Engineer: A tyrosine on a strand marks this site on our target, an IrrE N-terminal-like domain-containing protein.

The target sequence: MLMRSDNTYTFGMTDRNTQCIYISNRINGSFFDRVLCHELCHAFAFSYNIFMDIQTEEIVADFLATYGREVFSLADEIIRKFMKKIS

The starting minibinder: LLERFREALKRLVARSNIVRVFAISRLPDGTIMIPVARGDDESVDRMFDRVEEEDARIEGFVLRRRRPDTGELENIVLEASGEALLRKLEALQ

Folding the sequences together gives this model.
């Protein structure tokens, strides 16, 4: 587990001051994937200067980590199957 | 070796439409650390200063760039270590 500056522990963290994502080496598989996606959401928000209050950003990060791949995979499938001659 | 990475990446960001750089690295205790840089010298320097400060080992890069011919964003993934990774990075520019 990663220890935050306030001595709480977590499996993933995005530090805006250092511009780094940190992920615990104790997680793997689909949980690693979910944690990575969650932290990437924070990193993208920071990097693109997308302002959200903390509660909103956590909801977005959790939603994308849980459902994001599903949403984008479906979009890709629809485009591939129904818009094939565009690509 | 780290200084060669820094210089190679700076040359690349100066010549390419790099939007973001992700350095996939690992701390001595195994923690995965992914510094994120913009496509400019200052941001690259902060990335490599952080890698050096934490004694991290870089295992790869994800270079997110805008294609000059189409304007589309793409990810270029470089996975290797040590000299092999440096050679891959240098081969791009």
């Amino acid at each position: 587990m990663l220890m935050r500056s306030d001595n709480t522990y977590t499996f993933g963290m995005t530090d805006r001051n250092t511009q780094c994502i940190y992920i615990s080496n104790r997680i793997n598989g689909s949980f690693f994937d979910r944690v990575l996606c969650h932290e990437l959401c924070h990193a993208f928000a920071f990097s693109y200067n997308i302002f959200m209050d903390i509660q909103t950003e956590e909801i977005v990060a959790d939603f994308l980590a849980t459902y994001g791949r599903e949403v984008f995979s479906l979009a890709d499938e629809i485009i591939r199957k129904f818009m094939k001659k565009i690509s | 070796l780290l200084e060669r990475f820094r210089e190679a990446l700076k040359r690349l960001v100066a010549r390419s439409n790099i939007v973001r750089v992700f350095a996939i690295s690992r701390l001595p205790d195994g923690t995965i650390m992914i510094p994120v840089a913009r496509g400019d010298d200052e941001s690259v320097d902060r990335m490599f200063d952080r890698v050096e400060e934490e004694d991290a080992r870089i295992e790869g890069f994800v270079l997110r760039r805008r294609r000059p011919d189409t304007g589309e964003l793409e990810n270029i993934v470089l996975e290797a270590s040590g000299e092999a990774l440096l050679r891959k990075l240098e081969a791009l520019q």

Analyst: That tyrosine is Y22. The binder's second strand pairs with the target backbone around it, at Q19, I21 and I23, while its first strand meets a target helix. Every structure, gain, loss and tie here is computed, not measured.

Engineer: Does T31V+P35W weaken or strengthen the binder's predicted grip?

Analyst: It weakens it greatly. Binder T31 and P35 originally rest against target Y22 and C20, but the mutant has no reliable placement. Tryptophan may crowd the paired strands, though either mutation could be responsible.

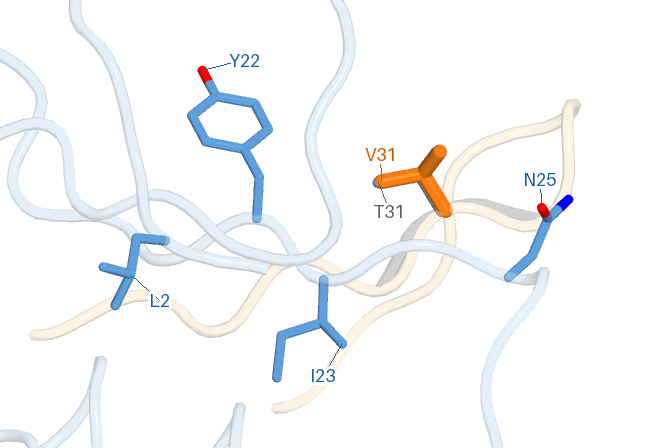
T31V is shown with the old side chain gray, the new orange, and target L2, Y22, I23 and N25 blue. Throughout, dashed lines are the polar contacts of just the one model drawn; some don't hold up in repeat predictions, and the text doesn't count them.

Engineer: Is predicted binding lower or higher after V36I+R46N?

Analyst: Essentially the same. Binder I36 keeps its backbone pairing and adds contact with target I21, while N46 loses the hydrogen bond to target Q19. These may offset each other. The start remains the incumbent.

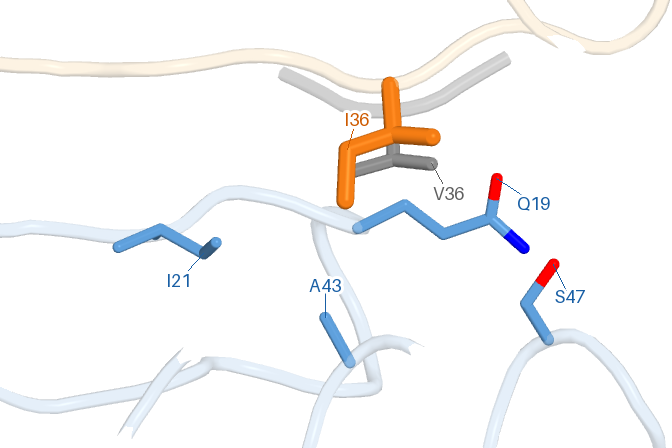
V36I appears beside target Q19, I21, A43 and S47.

Engineer: What is your verdict on R20M+D29E?

Analyst: Favourable; predicted binding rises. Binder position 20 trades a hydrogen bond to target S47 for packing across A43, F44 and S47, a largely nonpolar patch that plausibly suits methionine. Binder E29 loses a backbone bond to target N25. Both mutations enter the new incumbent, their contributions unseparated.

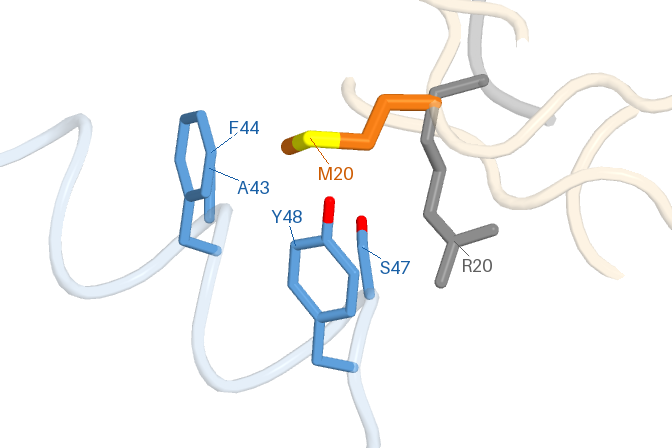
R20M appears beside target A43, F44, S47 and Y48.

Engineer: Does M20R+E72D at least match the incumbent?

Analyst: No, predicted binding falls far short. Binder R20 hydrogen-bonds to target S47 but leaves A43 and F44. Position 72 makes no lasting contact either way, suggesting that polar bonds poorly replace methionine's packing.

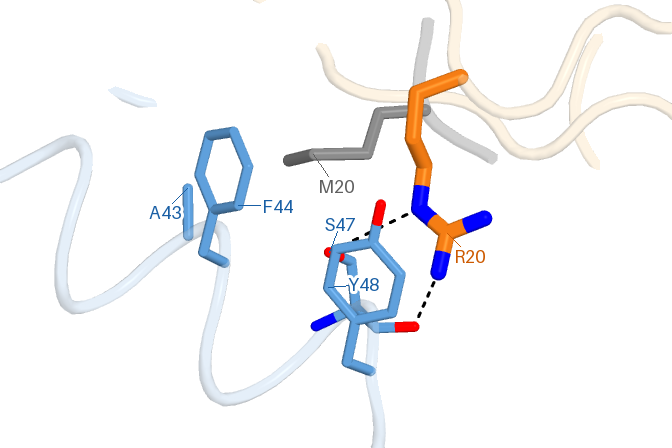
M20R appears beside target A43, F44, S47 and Y48.

Engineer: Up, down or flat for F22W+R50A?

Analyst: Predicted binding goes down. Binder W22 keeps target L40 but exchanges A43 for F44. On the binder's second helix, A50 gives up arginine's salt bridge to target D15, hydrogen bond to Y22 and packing against T18 and C20.

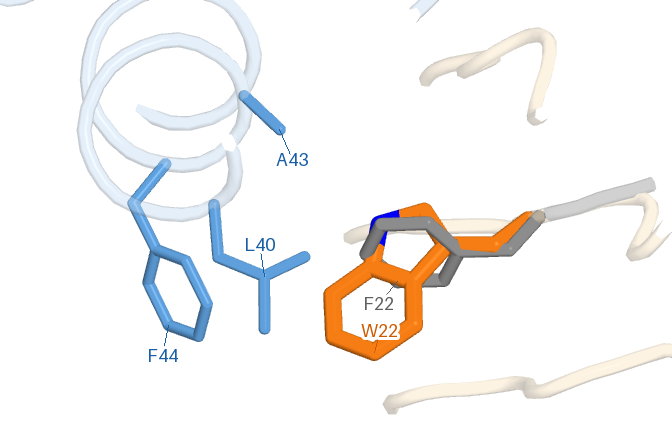
F22W appears beside target L40, A43 and F44.

Engineer: Does L27M+E54F loosen or tighten the modelled grip?

Analyst: It loosens it sharply. Binder M27 loses leucine's contact with target Y22. F54 reaches target C20, where glutamate only grazed Y22, but binder I32 and V36 also lose packing.

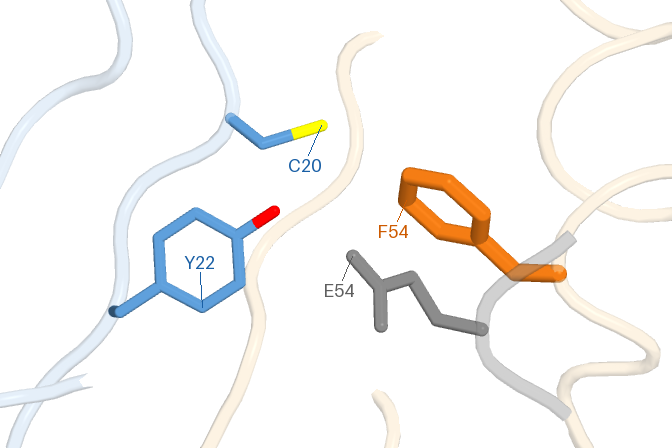
E54F appears beside target C20 and Y22.

Engineer: Is computed binding lower or higher with M20Y+R64A?

Analyst: Much lower. Of methionine's target partners, binder Y20 keeps only F44, and shortening R64 on the third strand removes its own F44 contact. The target helix seems less well covered.

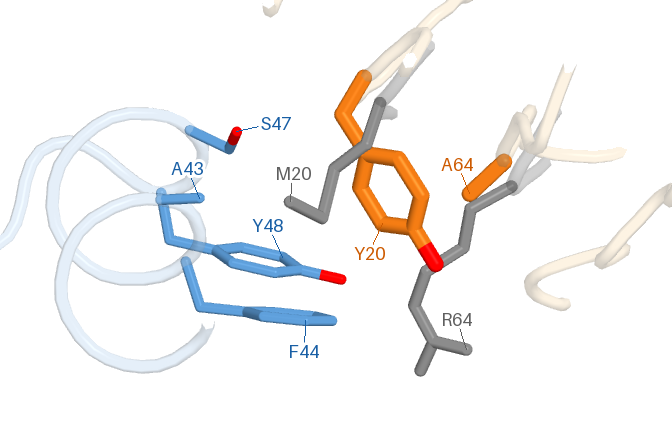
M20Y+R64A appears beside target A43, F44, S47 and Y48.

Engineer: How would you judge M20Y+R64Y?

Analyst: Very unfavourable; predicted binding drops steeply. Binder Y20 now lies against target S47 and Y48, and Y64 loses F44. Both Y20 mutants also replace R64, so the blame cannot be divided.

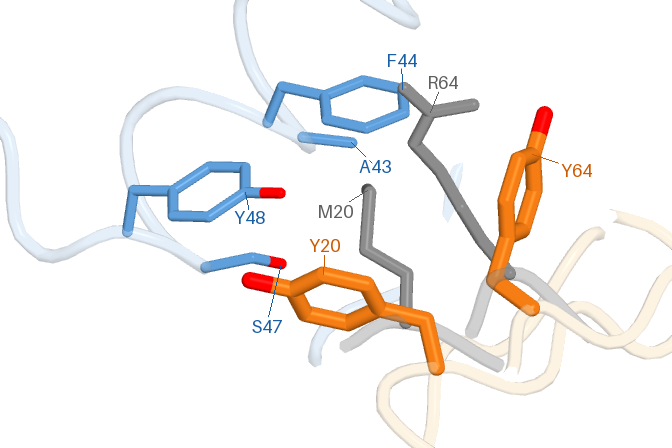
M20Y+R64Y appears beside target A43, F44, S47 and Y48.

Engineer: Does M20R+P35A clear the incumbent's bar?

Analyst: No, it falls short in predicted binding. Arginine again trades target A43 and F44 for bonds to S47, while binder A35 only brushes target C20, where proline sat closely.

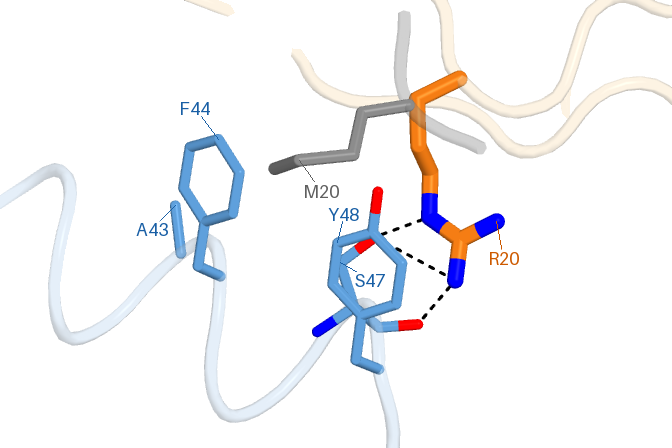
M20R appears beside target A43, F44, S47 and Y48.

Engineer: Does M33F+R50E send predicted binding up, down or nowhere?

Analyst: Up, making this mutant the incumbent. Binder F33 spans target C20 and Y22, where methionine reached only Y22. E50 keeps target T18 and C20 but loses the D15 salt bridge and Y22 hydrogen bond. The ring's broader coverage may outweigh those losses, though neither mutation appears alone.

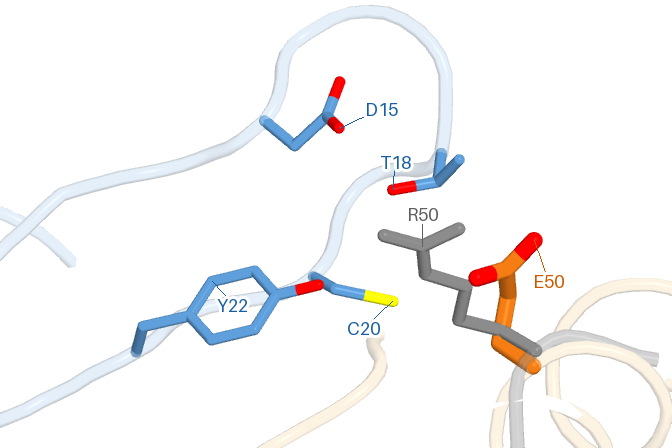
R50E appears beside target D15, T18, C20 and Y22.

Engineer: Does L27S+I34H weaken or strengthen the expected grip?

Analyst: It weakens it severely, leaving no dependable bound structure. In the incumbent, L27 touches target Y22 and I34 pairs with target I21. Polar replacements probably disrupt nonpolar packing around these strands.

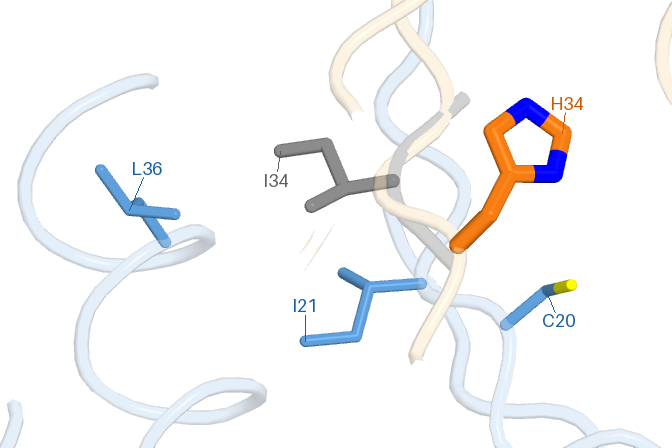
I34H appears beside target C20, I21 and L36.

Engineer: Is modelled binding lower or higher after F33P+R38Q?

Analyst: Far lower, and the binder's placement becomes uncertain. Proline removes the ring covering target C20 and Y22 and, lacking a backbone NH, may disrupt the strand. Glutamine replaces a loop arginine that hydrogen-bonds to target F46 and N49.

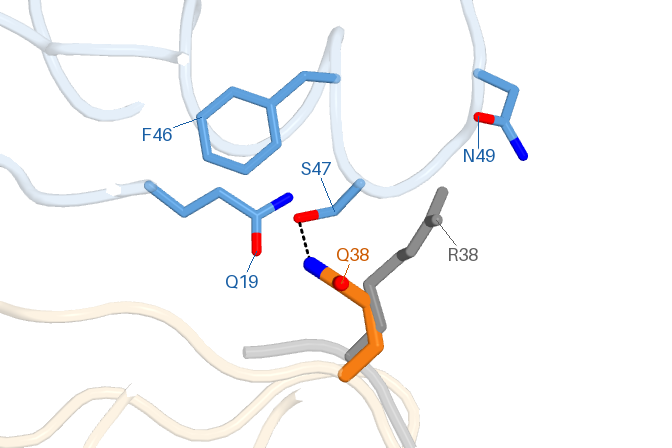
R38Q appears beside target Q19, F46, S47 and N49.

Engineer: What verdict does V36F+R38Y get?

Analyst: Unfavourable; predicted binding declines. Binder F36 keeps its pairing and reaches further, including to target T14. Y38 hydrogen-bonds to target Q19 instead of F46 and N49. The added contacts apparently do not repay the losses.

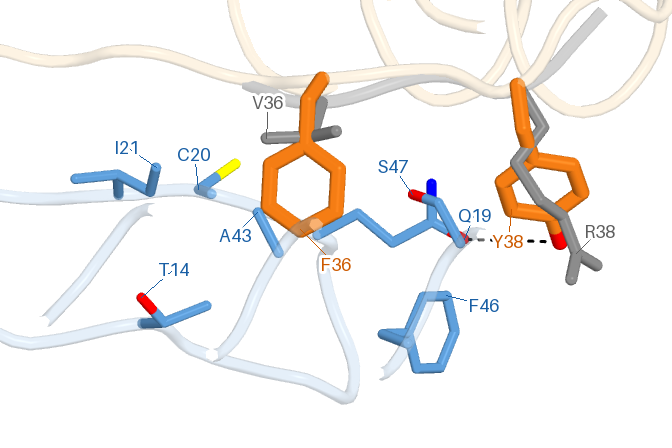
V36F+R38Y appears beside target T14, Q19, I21, F46 and S47.

Engineer: Is F22Y+V36L at least as good as the incumbent?

Analyst: No, predicted binding is weaker. The binder's new tyrosine exchanges target L40 for I21, and its L36 loses backbone pairing with target Q19. The binder shifts, with T31 replacing I32 opposite target I23, which suggests the strands slip out of register.

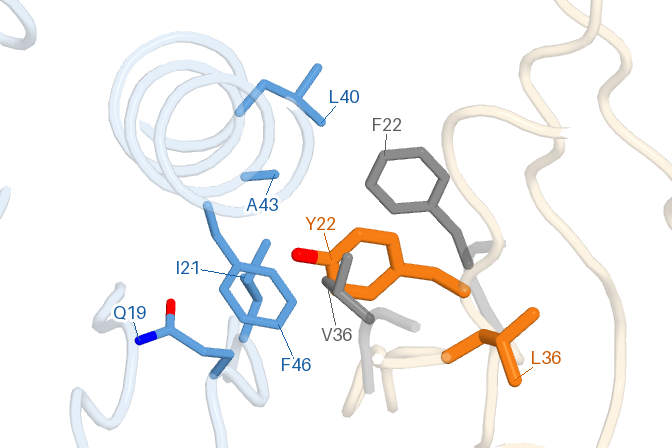
F22Y+V36L appears beside target Q19, I21, L40, A43 and F46.

Engineer: Up, down or flat with L27V+R38L?

Analyst: Far down, by prediction. The shorter binder V27 misses target Y22. L38 still touches target S47, but its side chain cannot make arginine's hydrogen bonds to F46 and N49.

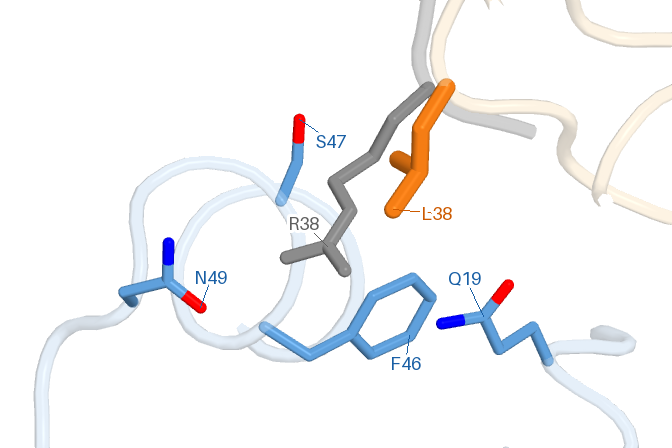
R38L appears beside target Q19, F46, S47 and N49.

Engineer: Does I32V+E50P weaken or strengthen the computed grip?

Analyst: It weakens it greatly, with no trustworthy complex emerging. Valine trims the binder side chain that meets target I23 and F32, while proline may distort the binder helix facing target T18 and C20.

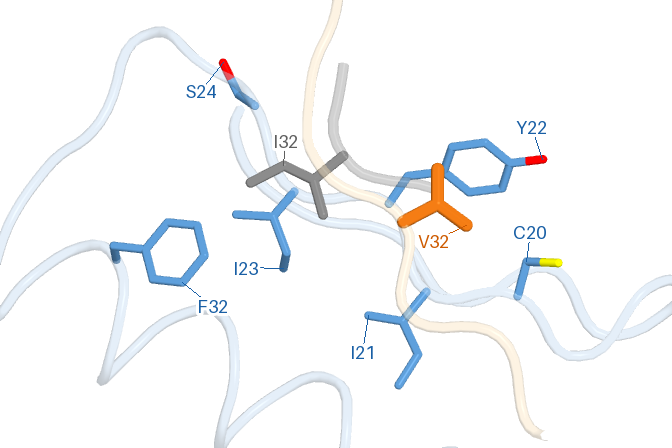
I32V appears beside target I21, Y22, I23 and F32.

Engineer: Is expected binding lower or higher with V19G+L73F?

Analyst: About the same, so the incumbent stays. Binder G19 loses the backbone bond to target S47 and contact with Y48. F73, on the binder's fourth strand, settles against Y48, perhaps compensating.

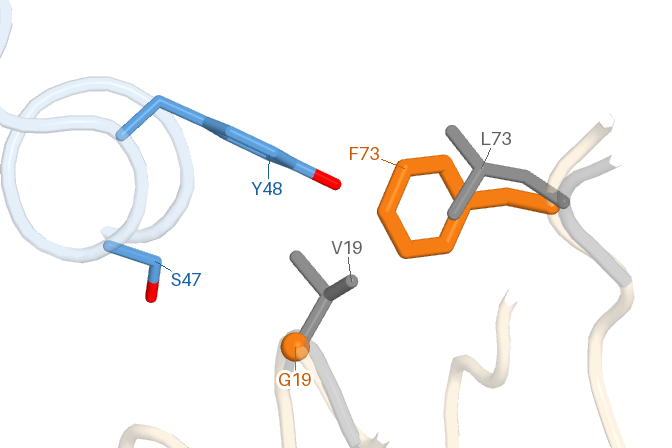
V19G+L73F appears beside target S47 and Y48.

Engineer: What is your verdict on M20F+I32L?

Analyst: Neutral; predicted binding is flat, and neither mutation is kept. Binder F20 retains target F44 and S47 but not A43. L32 preserves the pairing with target I23 and packing against I23 and F32. Both positions seem to tolerate these nonpolar alternatives.

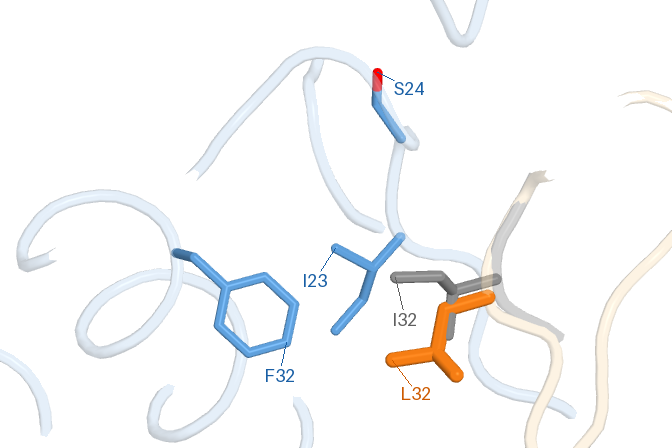
I32L appears beside target I23, S24 and F32.

Engineer: Which design is best overall?

Analyst: The one carrying R20M+D29E+M33F+R50E, predicted to bind far better than the start, with a confidently modelled interface.

Its sequence: LLERFREALKRLVARSNIVMVFAISRLPEGTIFIPVARGDDESVDRMFDEVEEEDARIEGFVLRRRRPDTGELENIVLEASGEALLRKLEALQ

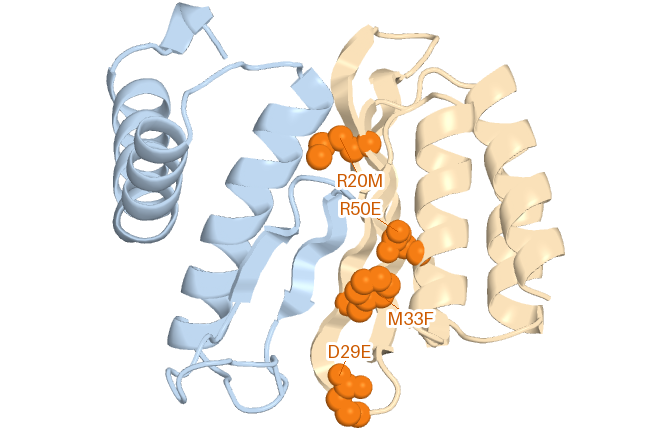
The final complex shows the target pale blue, the binder pale orange, and side chains changed from the start as orange spheres.

Engineer: What does this target want from a binder?

Analyst: The predictions favour a strand whose positions 32, 34 and 36 pair with target I23, I21 and Q19. They favour isoleucine or leucine at 32, isoleucine at 34, and valine or isoleucine at 36. Binder L27, T31, F33 and P35 cover the target's C20 and Y22 face, and binder position 50 can pack alongside without a positive charge.

Against the target helix, they favour methionine or phenylalanine at binder position 20, phenylalanine at 22, and arginines at 38 and 64, which combine packing with hydrogen bonds.

Because the mutations come in pairs, individual preferences are inferences. With that caution, the predictions argue against arginine or tyrosine at 20, larger rings at 22, leucine or phenylalanine at 36, histidine at 34, proline at 33 or 50, and replacing binder L27, P35, R38 or R64.